The target is integration host factor subunit alpha from Sphingomonadaceae: MARDGKTLTRAQIAKAISRNTPITVVQAYAFADAILEHMACALERGENVKISRFGTFVQREKGRRLARNPNTGEKAVVTARRVVTFNPSDFLRQRVAGPID

The starting binder is a nanobody, numbered sequentially along its chain: QVQLVESGGGLVQAGDSLRLSCAASGRSFSIIIMAWFRQAPGKEREFVAAINWSRGTTYYADSVRGRFTISKDNAKNTVNLRMNSLKSEDTAIYYCAAPAAYYDSSGNTVIDDLYWGQGTQVTVSS

Predicted structure:
């Protein structure tokens, strides 16, 4: 876990898997990459992605809205689009909500 | 929700070939990656080979590269491991394993635990 204010990356996850299992970093990348790719494909199809005891990646539609072009100042209609939000599981929320410090 | 069943193990002589199969079955699932691991007596389980289901990309442990070939059959949800030029050090119980996804009643793609087969014995005599 990166504790110095850095973001946990796929590479750090693969290294952690490799240090704790009898597989190499290359093999750990293969598993992580395949899982993330499968999640991405499911989201592209409009499916939510649930990871047990972790949370759910939920798709929501953002409605049409008016936005200002920061370069020109002109207002334009932004069409409806899909966004992905993450809803933590109860299990994960309890782990994160533990004592601070 | 996913069951993995290996087959094709047996007793062979060094230099021989074997073909292992792993069939995945279950209700409303998809395979993400299928991998073979092996465990020799008194040793830790080690990675052998894997195939990314959607891309077909293959991965091999160095000890088997060039001798083993992993392939898949999408129609049967089956992965095969063709093992050529077998050596006595290939003697082990071979397990297939898959991280898989299933679809729940609400239509969510659920990525759950890693599924393992019960294993198939391969014994290579010198």

All structures and outcomes described here are predictions from a structural model, and none has been verified by measurement.

The first candidate carries I to V at position 33, in CDR1, and P to Y at position 99, in CDR3, and is predicted to bind about as well as its parent, the starting design. The model places neither reliably on the target, so there are no contacts to compare, and the parent stays.

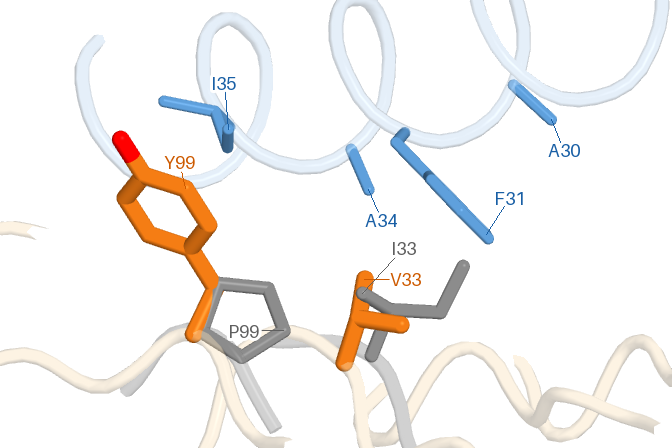
I to V at 33 and P to Y at 99 near target A30, F31, A34 and I35, with old side chains gray, new ones orange and target residues blue. Throughout, dashed lines are the polar contacts of just the one model drawn; the text counts only contacts that most of the models share.

With I to A at position 33, the prediction is a regression from the parent. Alanine removes most of a hydrophobic side chain, but both placements are again uncertain, so no contact can explain the decline. The substitution is dropped.

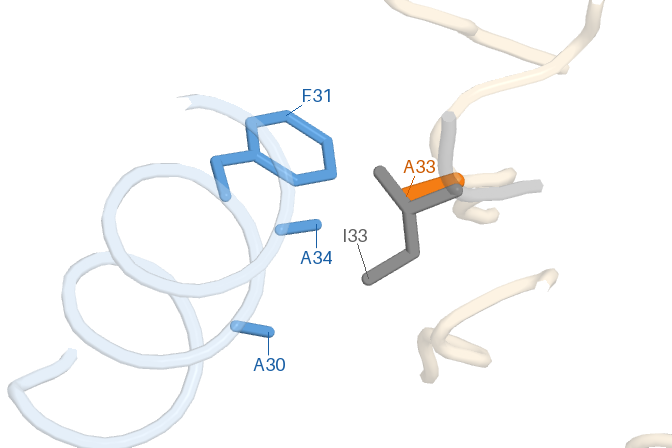
I to A at 33, with target A30, F31 and A34.

Substituting I to Y at position 111, in CDR3, brings a large gain in predicted affinity. The binder now settles into a definite position. Y111 lies against target H38, M39 and V49 and hydrogen-bonds to H38 and the backbone of M39, while its main chain pairs with that of target K50 and S52. Tyrosine probably suits this spot because its ring covers a hydrophobic surface while its hydroxyl reaches polar partners, which isoleucine cannot do. This candidate becomes the parent.

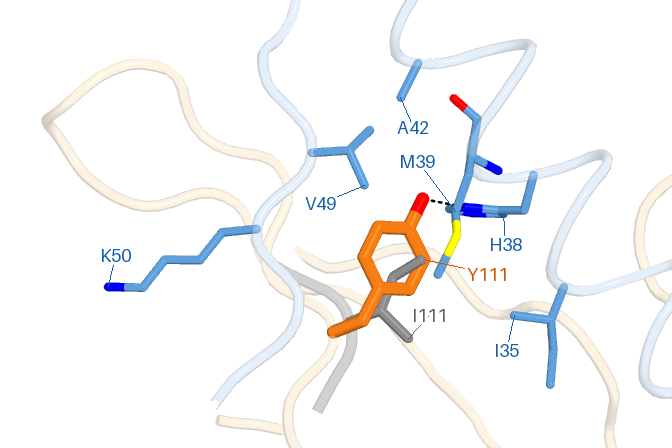
I to Y at 111, with target I35, H38, M39, A42, V49 and K50.

Were the binder to take on R to D at position 55 in CDR2, with T to Q at 109 and Y to I at 111 in CDR3, the expected result would be a large loss of binding. In the parent, R55 grazes target E37, and T109 touches A42, hydrogen-bonds to E47 and pairs with the backbone of N48 and K50. The candidate has no dependable placement and is discarded. Losing the tyrosine is the likeliest cause, although an aspartate near E37 or a longer residue at 109 could contribute.

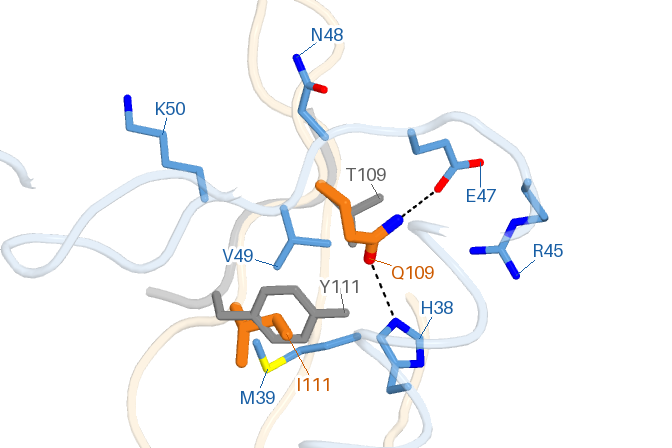
Y to I at 111 and T to Q at 109, with target H38, M39, R45, E47, N48, V49 and K50.

Under Y to R at position 103 and T to V at 109, both in CDR3, predicted affinity goes up. Y103 only brushes target R45 and E47, whereas R103 forms a salt bridge with E47, at the price of sitting near the positive R45. V109 gives up threonine's hydrogen bond to E47, but rests against A42 and E47 and preserves the backbone pairing. Either substitution could be responsible, and both are carried forward.

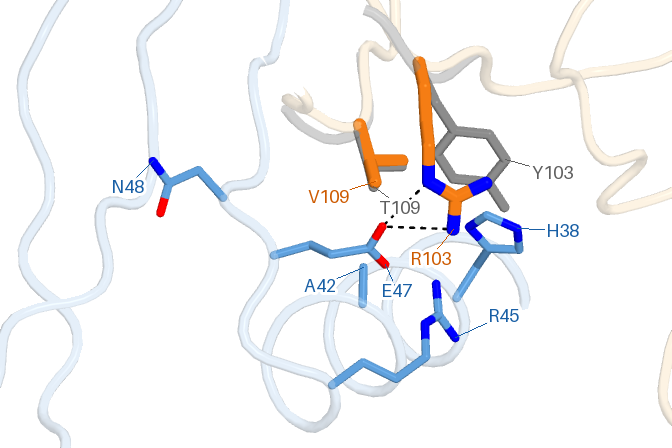
T to V at 109 and Y to R at 103, with target H38, A42, R45, E47 and N48.

A candidate combining N to L at position 52 in CDR2 with P to F at 99 and D to G at 113 in CDR3 outperforms the parent in the model. N52 scarcely reaches target A34, while L52 nestles against both F31 and A34, a nonpolar helix face that should favor leucine over an amide. F99 meets target I35 as proline does, and position 113 has no lasting contact in either form. Binder I33 also shifts from A34 to I35, and binder Y59 picks up Q27. The leucine offers the clearest explanation, though it is not isolated, and all three pass into the new parent.

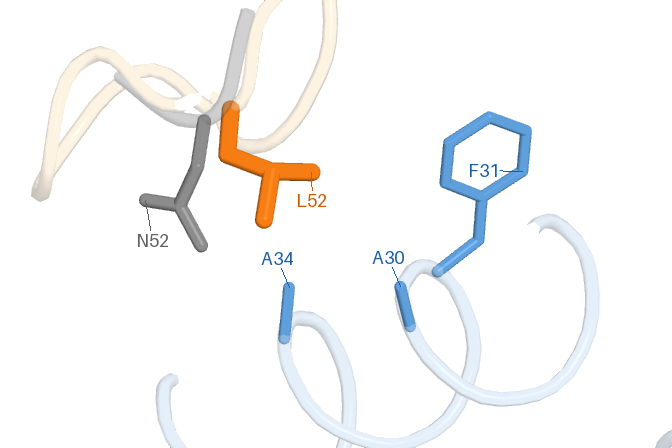
N to L at 52, with target A30, F31 and A34.

For S to R at position 54, in CDR2, the prediction is essentially no change. Serine makes no persistent contact, and arginine only skims target E37 and C41. The charges are complementary, but no salt bridge forms, and the parent is retained.

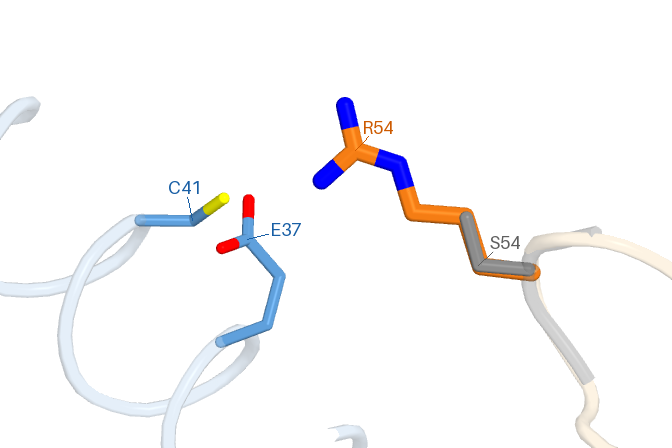
S to R at 54, with target E37 and C41.

Substituting V to P at position 110, in CDR3, gives a large loss in computed affinity. V110 leans on target K50 and lies between the binder residues that pair with the target's strand. With proline, the model can no longer settle on a binding position. The ring, which restricts the backbone and removes its amide hydrogen, plausibly distorts this paired stretch. Valine stays.

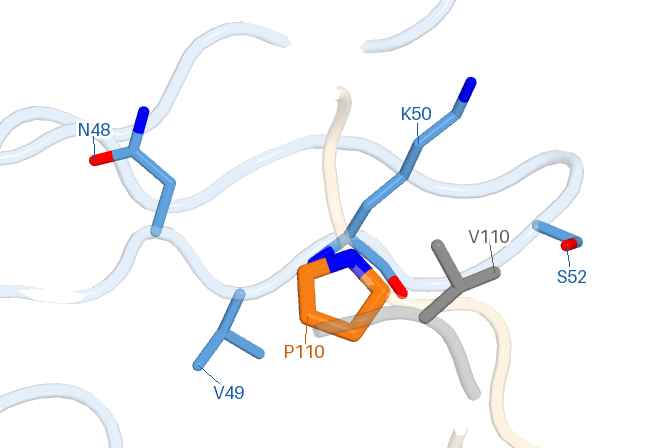
V to P at 110, laid onto the parent's pose, with target N48, V49, K50 and S52.

Were the binder to adopt I to L at position 33, S to R at 54, Y to M at 59 and L to M at 114, modelled binding would improve. L33 keeps target F31 but lets go of I35, and this time R54 makes a salt bridge with E37. M59, in CDR2, covers Q27, A30 and F31 as tyrosine does, while position 114, in CDR3, stays clear of the target. The binder's framework F37 also gains contact with target I23. Since R54 alone makes little difference, any benefit from its salt bridge seems to depend on the accompanying substitutions. All four are kept.

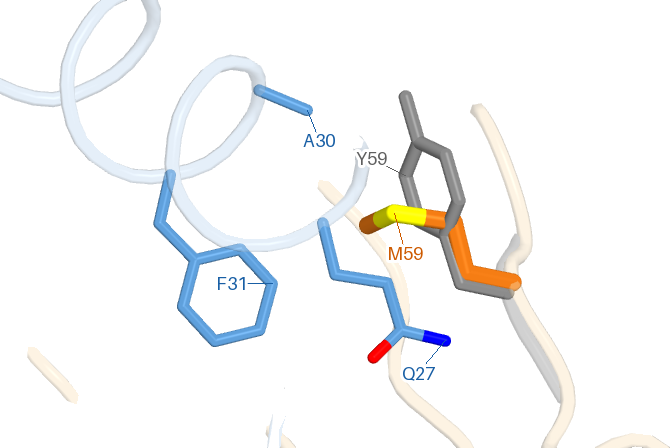
Y to M at 59, with target Q27, A30 and F31.

Under L to F at position 52, M to R at 59, F to G at 99 and A to N at 101, predicted affinity falls sharply. In the parent, L52, M59 and F99 cover the target helix from Q27 to I35, and A101, in CDR3, lightly touches H38. The candidate loses its defined placement and is set aside. Adding bulk and charge while removing a ring probably spoils the hydrophobic fit, but the individual effects cannot be separated.

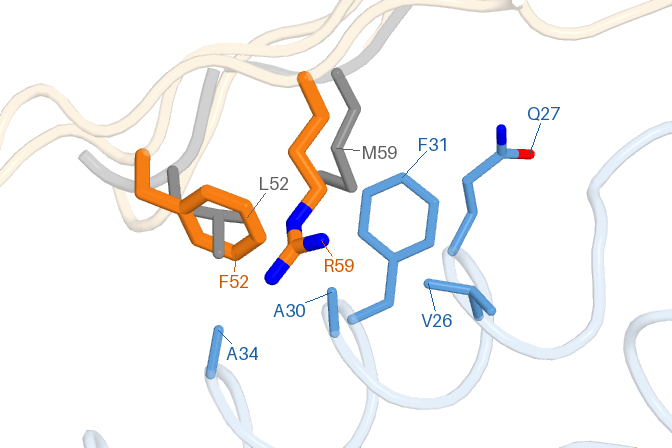
L to F at 52 and M to R at 59, with target V26, Q27, A30, F31 and A34.

The candidate with L to I at position 33, A to L at 50 and M to R at 59 is predicted to underperform the parent. I33 adds target A34 to its contact with F31, L50 in CDR2 adds Q27 to the same contact, and binder M114 now reaches F31. However, R59 abandons Q27, A30 and F31 for a glancing touch on V26, and binder L52 loses F31. The new contacts apparently fail to make up for these losses, and the parent stands.

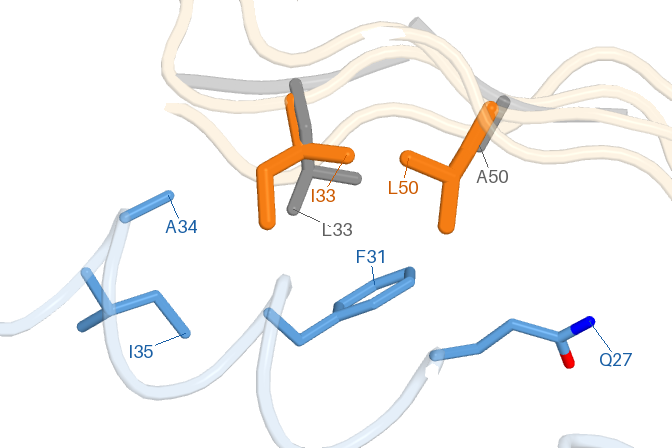
L to I at 33 and A to L at 50, with target Q27, F31, A34 and I35.

With A to L at position 50 and L to F at 52, the model gives a regression. F52 extends to target A30 while keeping F31 and A34, but L50 loses the contact alanine has with F31. In the binder's framework, F37 comes away from target P22 and I23, and F47 from Q27. The extra bulk may tilt the binder off these outlying contacts. Neither substitution is kept.

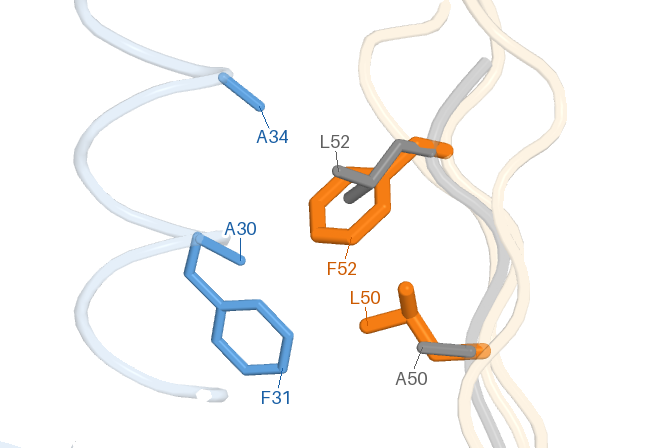
L to F at 52 and A to L at 50, with target A30, F31 and A34.

Substituting L to V at position 33 and M to F at 59 produces a loss in predicted affinity. V33 still meets target F31, F59 still covers Q27, A30 and F31, and binder L52 gains A30. Yet the same framework contacts with P22, I23 and Q27 disappear. This suggests that side-chain shape here affects how the whole nanobody sits, even when local partners are preserved. The parent remains.

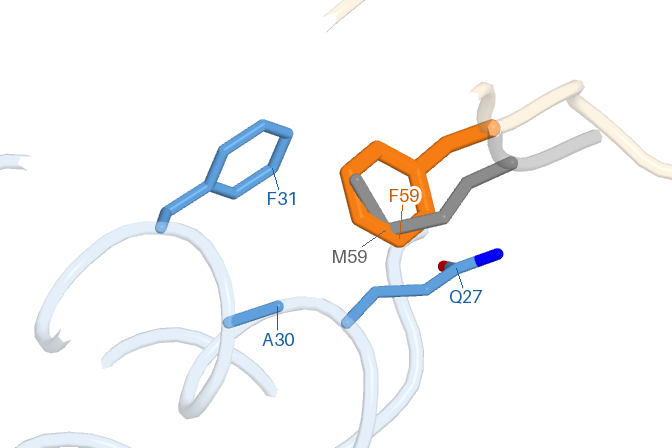
M to F at 59, with target Q27, A30 and F31.

Were the binder to take on F to M at position 99 and N to D at 108, both in CDR3, predicted binding would hardly change. M99 takes over the contact with target I35. Where N108 just grazes N48 and K50, D108 sits against both, hydrogen-bonding to N48 and forming a salt bridge with K50. The added contacts bring no net benefit, perhaps because water competes for them or methionine offsets them, and the candidate is not adopted.

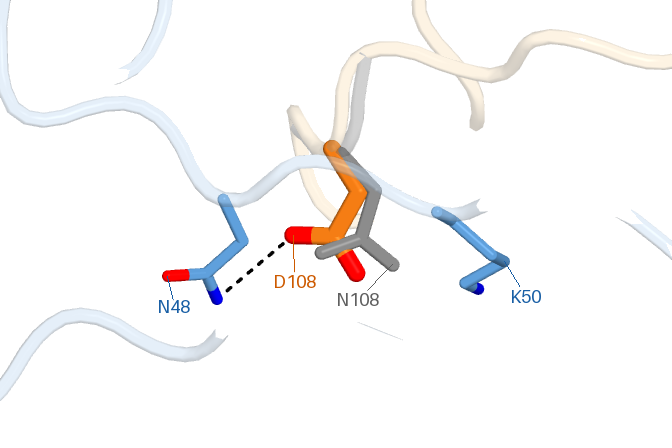
N to D at 108, with target N48 and K50.

Under R to W at position 103, computed affinity holds roughly steady. Tryptophan replaces the salt bridge to target E47 with a hydrogen bond and removes the like charge beside R45. Weaker attraction and relieved repulsion may about cancel. Arginine stays in the parent.

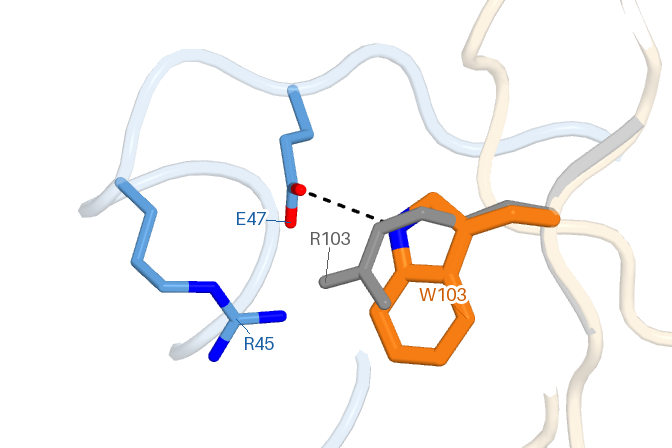
R to W at 103, with target R45 and E47.

A candidate carrying R to G at position 103 and Y to T at 111 underperforms the parent in predicted binding. G103 loses target E47. T111 retains its contact with M39 and its backbone bond to K50, but gives up H38, V49 and the hydrogen bonds to M39 and S52. Binder N108 moves against K50, and binder D112 touches I51 and bonds to the backbone of S52, evidently without compensating. Threonine seems too short to replace tyrosine, though the glycine may share the cost. Both are dropped.

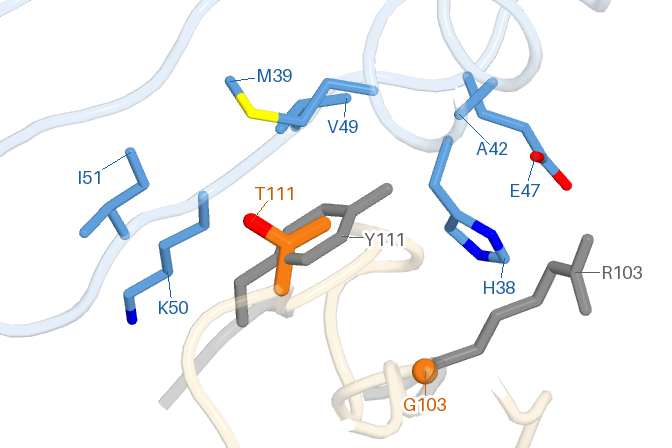
Y to T at 111 and R to G at 103, with target H38, M39, A42, E47, V49, K50 and I51.

For V to P at position 109, the model finds little change from the parent. Proline keeps the contacts with target A42 and E47 and the backbone bond to K50. Having no amide hydrogen, it loses the bond to N48, but binder N108 now lies against N48 and bonds to its backbone. That replacement may help explain why proline is tolerated here and not at 110. Valine is retained.

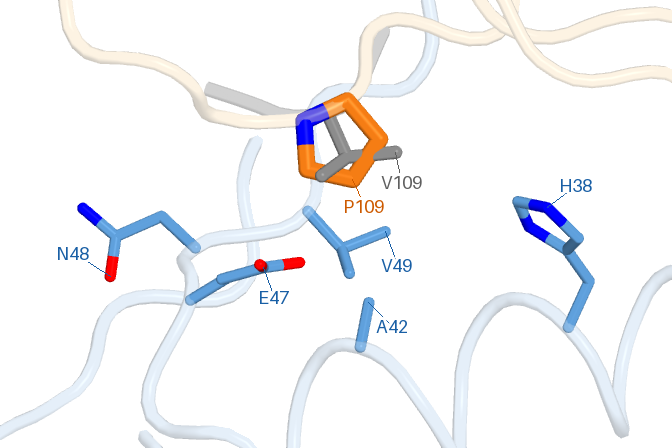
V to P at 109, with target H38, A42, E47, N48 and V49.

The best design overall is therefore the last parent, with L33, L52, R54, M59, F99, R103, V109, Y111, G113 and M114. It has a confidently modelled interface and is predicted to bind far better than the start: QVQLVESGGGLVQAGDSLRLSCAASGRSFSIILMAWFRQAPGKEREFVAAILWRRGTTMYADSVRGRFTISKDNAKNTVNLRMNSLKSEDTAIYYCAAFAAYRDSSGNVVYDGMYWGQGTQVTVSS

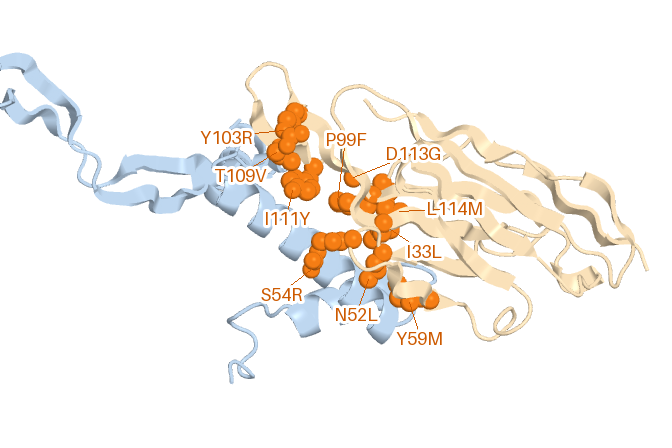
The final complex, with the target pale blue, the binder pale orange and the side chains that differ from the start as orange spheres.

Above all, the predictions favor a tyrosine at binder position 111, against target H38, M39 and V49, within a CDR3 stretch that pairs with the backbone of N48, K50 and S52. Position 109 suits a compact residue such as valine or proline, while 110 favors valine over proline.

Along the target helix from Q27 to I35, they favor closely fitted hydrophobic side chains: binder I32, L33, A50, L52, M59 and phenylalanine or methionine at 99. Framework F37 and F47 extend this surface to target P22, I23 and Q27. Polar contacts border it, with binder S30 bonding to target H38, R54 pairing with E37, and either arginine or tryptophan at 103 engaging E47, although an added salt bridge does not guarantee a predicted gain.

The substitutions to avoid are proline at 110 and, on the evidence of combined changes, smaller residues at 111, arginine at 59 and extra bulk at 50 and 52. More generally, the model disfavors changes that gain a local contact while pulling the framework away from the target.